# Nanobody design against a Hyphomicrobiales phosphohydrolase

Target phosphohydrolase: MVAASAELARIEGVSGPDLLELLTAAWFHDLGYVETRDGHEAVSARLAGDVLPGFGYAPDAVARIQRLILATRMPHAPADLGAMILVDADLDTLGRADYPEWQDRLRAELAAFGQEYAPRDWYRRQHEFLSGHRYFTAAQRTRRAQGLARNRRALALLLAQPDLG

Starting nanobody, numbered sequentially: QVQLVESGGGLVQAGASLRLSCAASGSELLRESFIMGWYRQAPGKQRELVAAIHFRAGFTNYADSVKGRFTISRDRAKNMVYLQMNSLKPEDTAVYYCNFERKVLPYTLSSWGQGTQVTVSS

Co-folded model of the target and the binder:
Amino acid sequence: MVAASAELARIEGVSGPDLLELLTAAWFHDLGYVETRDGHEAVSARLAGDVLPGFGYAPDAVARIQRLILATRMPHAPADLGAMILVDADLDTLGRADYPEWQDRLRAELAAFGQEYAPRDWYRRQHEFLSGHRYFTAAQRTRRAQGLARNRRALALLLAQPDLG
Amino acid sequence: QVQLVESGGGLVQAGASLRLSCAASGSELLRESFIMGWYRQAPGKQRELVAAIHFRAGFTNYADSVKGRFTISRDRAKNMVYLQMNSLKPEDTAVYYCNFERKVLPYTLSSWGQGTQVTVSS
Repeated sequence: MVAASAELARIEGVSGPDLLELLTAAWFHDLGYVETRDGHEAVSARLAGDVLPGFGYAPDAVARIQRLILATRMPHAPADLGAMILVDADLDTLGRADYPEWQDRLRAELAAFGQEYAPRDWYRRQHEFLSGHRYFTAAQRTRRAQGLARNRRALALLLAQPDLG
Repeated sequence: QVQLVESGGGLVQAGASLRLSCAASGSELLRESFIMGWYRQAPGKQRELVAAIHFRAGFTNYADSVKGRFTISRDRAKNMVYLQMNSLKPEDTAVYYCNFERKVLPYTLSSWGQGTQVTVSS
């Protein structure tokens, strides 16, 4: 998350205090999972509000960081460049070359804990998720849009197999 | 995959202390941001959260029933999580399970250890 956000910020020309706030938001964005899965973004924003004043962040900076954290809640509707960078970084995996291996491992781990999906149901769900997604920044579209399209097409080919269970 | 191995359970008297350990190992998923924690299950009851820690950041969450008595901690270099259990009560008797969780949108990836028995006699 943080590394992908830093790379996108570099390409998009985000620097100085804006970069610091963005990377801080990236660092905090999923910390709320320690308390809850549903609404963890609000908990993450609260944790940022509890901690950041002690590191010298002004109230306005804290509020901007909290807004960036909340932008990671799905469905994504980022309102500014920083929020667009953050949500693009959050779903960077979907456009990567290792996505096919990564999603197979995810299915196997879900199955080990009783969330079993037949292959056709699994690939249909992945295909729908990738089909409903697009990257918001020009930088991420350049980096990942072809990979996302390739991964989506590969899923469609798997779904076309008549013996897929 | 992430493998979790618990140790440190046993039989103790009320008021005693125990320290549970959980070693995490395995796949590349272990190197990303994740939550580790302890759950417990007494006979005939549902598995319940005891304590959780954000492994990278160190933020913690405790069940009300154990606050002030139990402390969760981690060793990031060894991929270890610990539960220090002080002032143990008979109602703390349960199988204690180590847990790993990570958000993988839209899913939560979750792994469990085999469990370690803690028995507190009066």

All structures and outcomes here are computed predictions, and none has been measured in a laboratory.

## N61->F / L109->V

Binder N61 in CDR2 touches target V34 and E35, while binder L109 in CDR3 meets target E109. The candidate comes out behind the starting template in the prediction. Its pose is too uncertain to show which change is responsible.

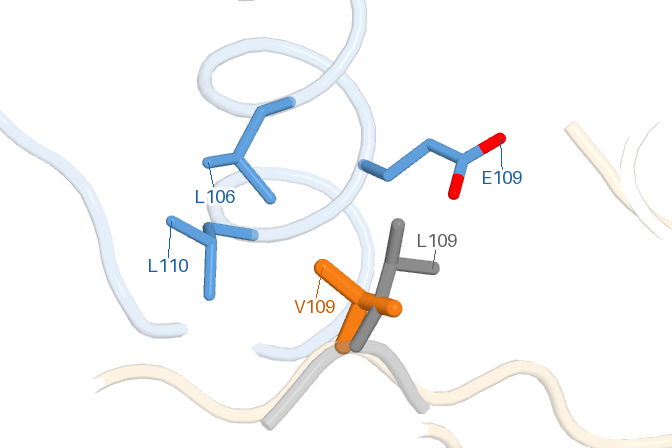
L109->V overlaid on the earlier pose near target L106, E109 and L110, with the old side chain gray, the new orange and the target blue. Only one of the repeated predictions is pictured each time, with dashes for its possible hydrogen bonds; the discussion ignores those that don't recur across predictions.

## L29->I / F59->Y

Binder L29 in CDR1 grazes target E109, and F59 in CDR2 rests on the hydrophobic target residues W27, L31, L47 and V51. Predicted binding is about the same, so the template stays. I29 has no consistent contact, Y59 lies against target V34 and L47, and binder H54 gains a hydrogen bond to target D30. Retaining an aromatic ring may explain the tolerance.

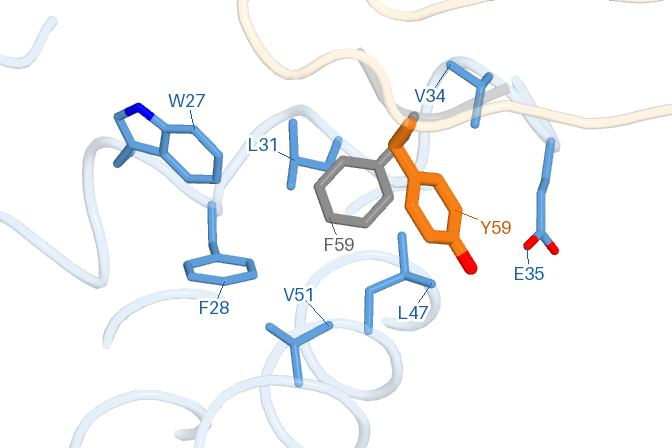
F59->Y among target W27, L31, V34, L47 and V51.

## F59->D / R102->W

Binder F59 covers that hydrophobic patch, while R102 in CDR3 has no regular partner. The pair is expected to reduce affinity sharply. No reliable pose emerges, but burying a carboxylate among nonpolar side chains is a plausible cost.

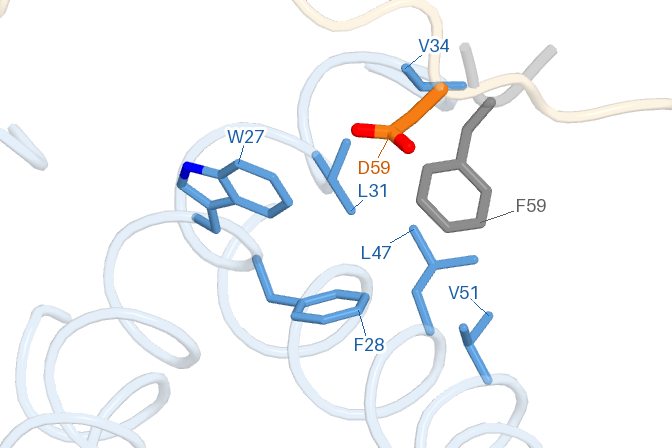
F59->D near target W27, F28, L31, L47 and V51.

## L105->I

Binder L105 in CDR3 contacts target L91. The change is computed to be neutral and is not kept. Isoleucine touches target F129 instead, apparently trading one nonpolar contact for another.

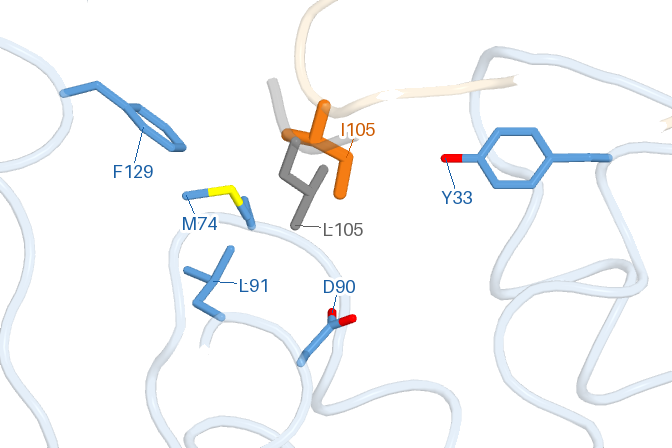
L105->I near target L91 and F129.

## K103->P

Binder K103 in CDR3 lies against target Y33. This candidate is predicted to bind better and becomes the template. Proline retains the same partner, so the contacts do not explain the gain. Its ring may restrain the loop in a suitable shape.

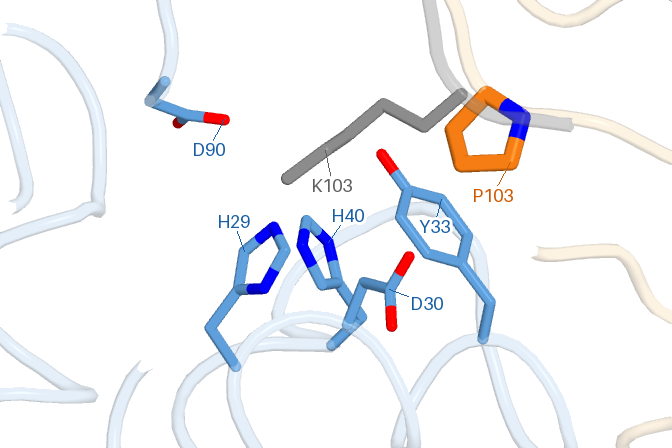
K103->P near target D30, Y33 and D90.

## R31->K

Binder R31 in CDR1 has no lasting contact with the target. The candidate comes out level in the prediction and is set aside. Lysine keeps the charge and likewise finds no partner.

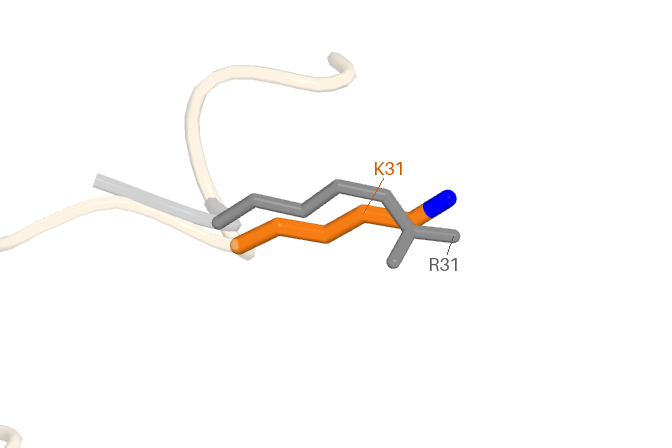
R31->K, with the old binder overlaid on the new pose and no target residue close enough to draw.

## Y107->I / T108->E

In CDR3, binder Y107 nestles against target L106, L110, Y117 and W122 and hydrogen-bonds to Q126, while binder T108 touches target R37. The changes are computed to be strongly unfavorable, with no dependable pose. Isoleucine lacks both the ring and the hydroxyl of tyrosine, a likely cost, though E108 may contribute.

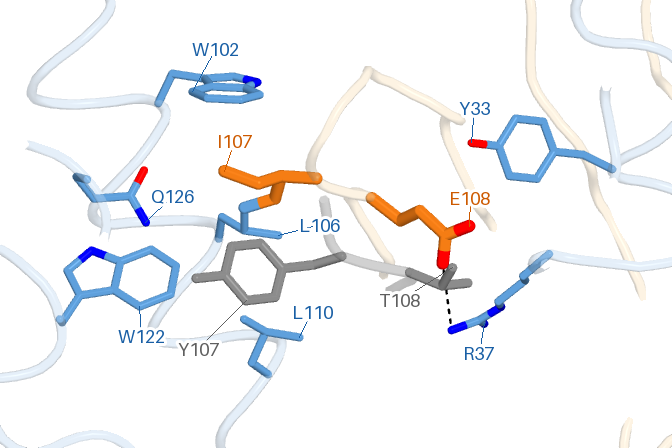
Y107->I / T108->E near target R37, L106, L110, W122 and Q126.

## F59->A / L109->K

In this template, binder F59 contacts target W27, F28, L31, L47 and V51, and binder L109 contacts target L106, E109 and L110. The candidate is predicted to bind much worse and cannot be placed with confidence. Alanine would leave one hydrophobic patch uncovered, and lysine would bring charge to another. Either could account for the loss.

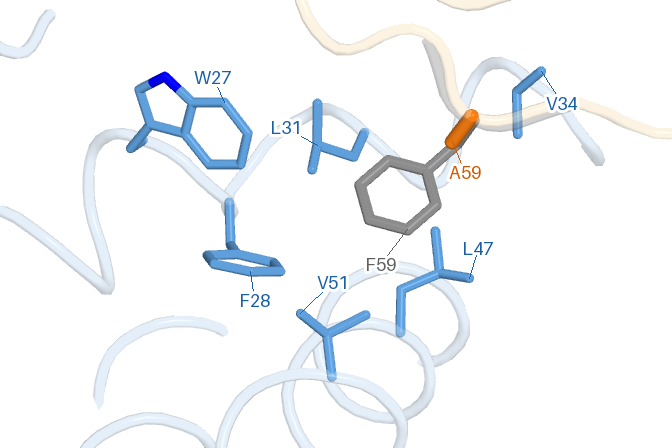
F59->A overlaid on the earlier pose near target W27, F28, L31, L47 and V51.

## I35->G / T108->N

Binder I35 in CDR1 sits against target Y33 and V34, and binder T108 against target R37. This pair falls far behind in the prediction, leaving the pose unresolved. Glycine removes a nonpolar side chain and may loosen the backbone, but its effect cannot be separated from that of N108.

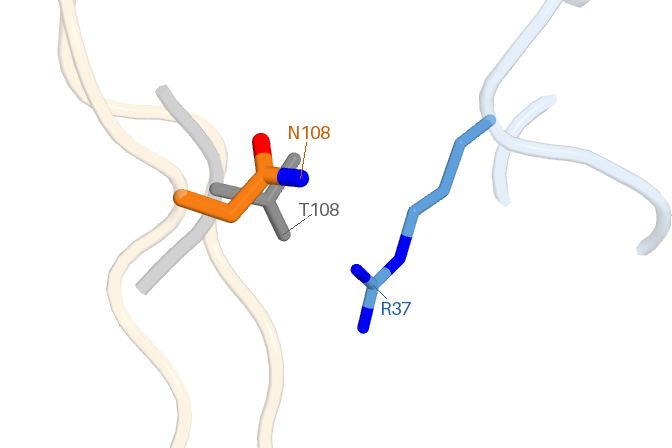
T108->N overlaid on the earlier pose beside target R37.

## S33->I / I35->V

In CDR1, binder S33 hydrogen-bonds to target D30, and I35 touches target Y33 and V34. Affinity is expected to stay about the same, and neither change is kept. V35 preserves both partners, while I33 loses the bond. New contacts may compensate: binder F34 meets target D30 and Y33, and binder R56 forms a salt bridge with D30.

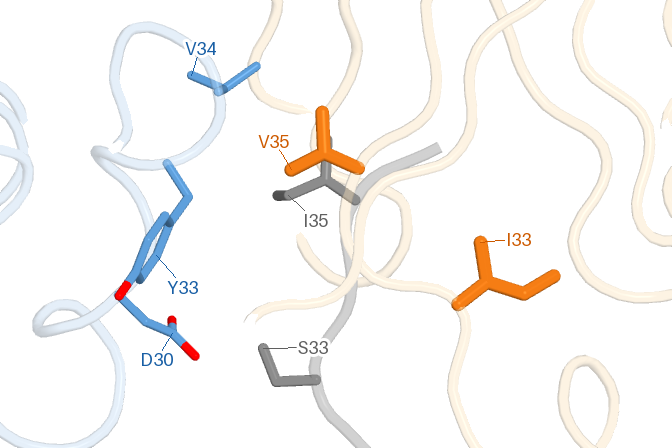
S33->I / I35->V near target D30, Y33 and V34.

## E101->Y / V104->I

In CDR3, binder E101 forms a salt bridge with target R37, and V104 touches target W102 and L106. The computed effect is neutral, leaving the template in place. I104 keeps the same partners, and Y101 lies against target Y33 and R37. Binder H54 and N99 gain hydrogen bonds to target D30 and R37, respectively, while binder A57 loses target L31 and binder T108 loses R37. These exchanges seem to balance.

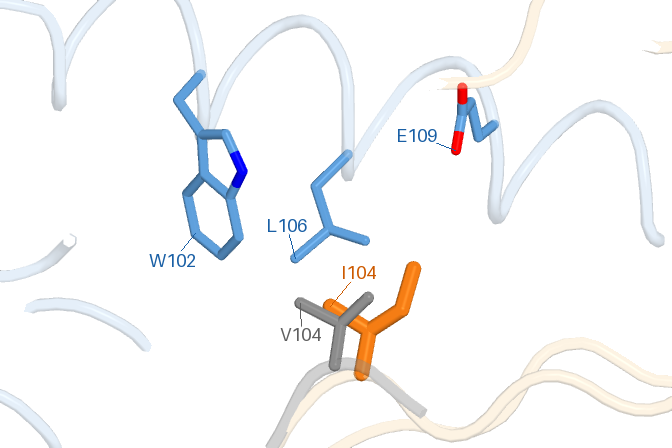
V104->I beside target W102, L106 and E109.

## L29->A / L105->M

Binder L29 now contacts target E109, while binder L105 only brushes target Y33, D90, L91 and F129. The pair is expected to enhance affinity, and both changes enter the template. M105 reaches target M74, A29 skims target E109 and F113, and binder R102 gains a salt bridge to E109. Methionine's flexible reach may help, as may the room freed by alanine.

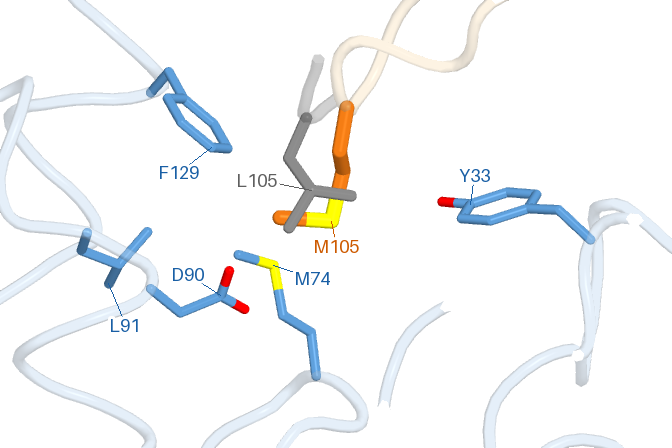
L105->M near target M74, L91 and F129.

## N61->M / P106->I

Binder N61 touches target V34 and E35, and P106 in CDR3 grazes target F129. The candidate is computed to be highly unfavorable. Yet M61 adds target L47, and I106 settles against F129. Binder I35 trades target Y33 for L31, binder Y39 and L49 engage target V34, and binder H54 and V2 lose target V34 and F113, respectively. The rearrangement suggests a shifted fit, without clearly explaining the loss.

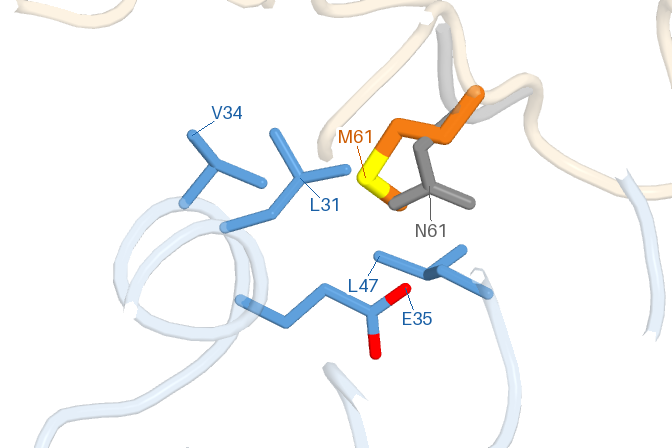
N61->M, with the old binder overlaid on the new pose, near target L31, V34, E35 and L47.

## P106->Q / S110->Q

Both CDR3 residues make only slight contact, binder P106 with target F129 and binder S110 with target F113 and Q115. The candidate comes out ahead in the prediction and becomes the template. Q106 rests on F129, while Q110 merely brushes target R37, F113 and Q115. Binder M105 gains target L94, W102 and F129. Removing the neighboring proline may let it settle there, though neither change is tested alone.

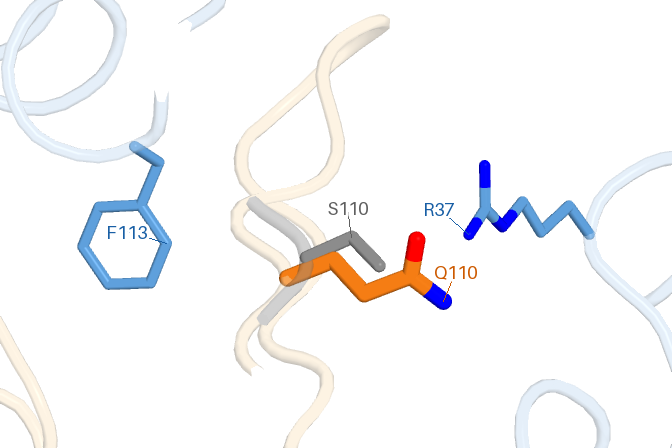
S110->Q near target R37 and F113.

## Y107->A / L109->P

Binder Y107 contacts target L110, Y117 and W122 and hydrogen-bonds to Q126, while binder L109 lies on target E109, L110 and F113. Predicted binding is far worse, and no credible pose results. Alanine strips away the ring and hydroxyl, and proline may distort the loop.

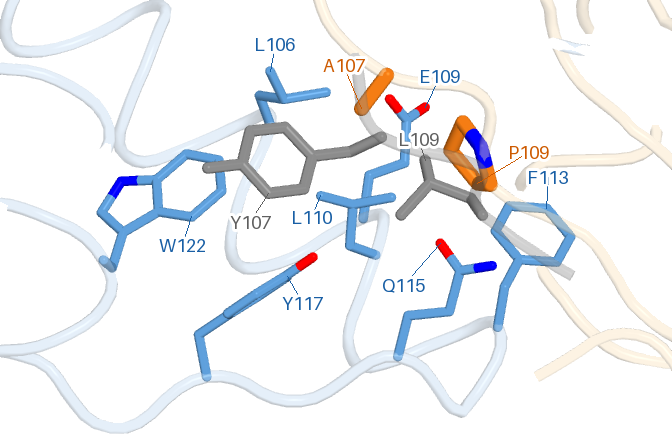
Y107->A / L109->P near target L110, F113, Y117 and W122.

## L109->P

Here binder L109, against target E109, L110 and F113, is changed alone. This too is expected to reduce affinity greatly. Proline keeps the same partners, so its constrained backbone or shorter reach may be the cause. Because it suffices for a large loss, the preceding candidate says little about Y107->A.

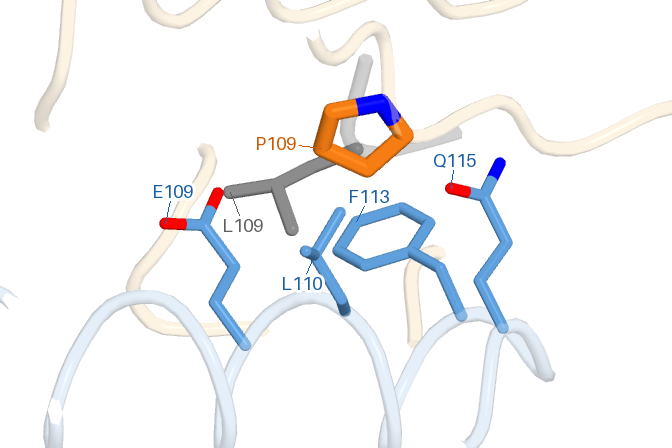
L109->P beside target E109, L110, F113 and Q115.

## E28->S / R31->K

Neither binder E28 nor R31, both in CDR1, contacts the target consistently. The pair is computed to be neutral and is not adopted. S28 and K31 also lack partners, suggesting that these positions contribute little.

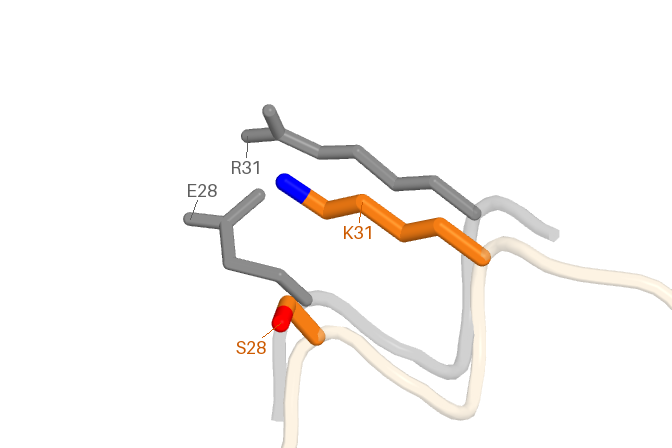
E28->S / R31->K, with no target residue close enough to draw.

## The resulting design

The best design carries L29->A / K103->P / L105->M / P106->Q / S110->Q. It is predicted to bind far better than the start, with moderate confidence in the modelled interface.

Final nanobody: QVQLVESGGGLVQAGASLRLSCAASGSEALRESFIMGWYRQAPGKQRELVAAIHFRAGFTNYADSVKGRFTISRDRAKNMVYLQMNSLKPEDTAVYYCNFERPVMQYTLQSWGQGTQVTVSS

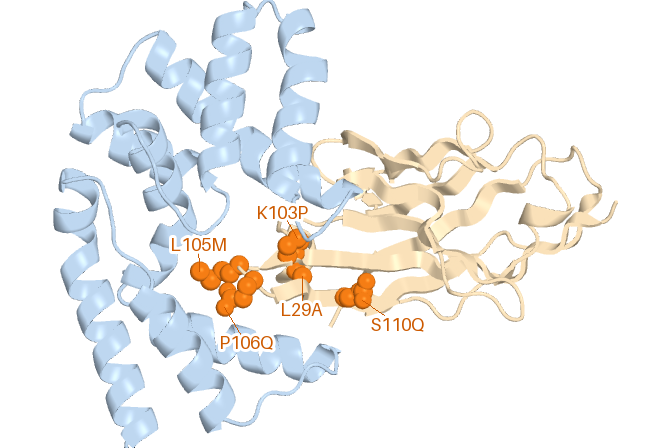
The final complex, with the target pale blue, the binder pale orange and side chains that differ from the start as orange spheres.

## What the target wants

The predictions favor covering two largely hydrophobic, helical surfaces. On the first, target W27, F28, L31, L47 and V51 suit an aromatic residue at binder position 59, supported by H54 and A57. Nearby target Y33 and V34 accept isoleucine or valine at binder 35. Proline at binder 103, against Y33, is the only gain traced to a single change.

The second surface takes CDR3. The predictions favor valine or isoleucine at binder 104 against target W102 and L106, and methionine at 105 with glutamine at 106 near target F129. They also favor retaining binder Y107, with its hydrogen bond to target Q126, and binder L109 against target L110 and F113. Target R37 pairs with binder E101, although that salt bridge appears replaceable.

The clearest thing to avoid is proline at binder 109. Small or charged residues at 59, glycine at 35, larger hydrophobic residues at 61, and the tested replacements at 107 and 108 also fare poorly in the predictions, but each appears only alongside another change, so those cautions are less certain.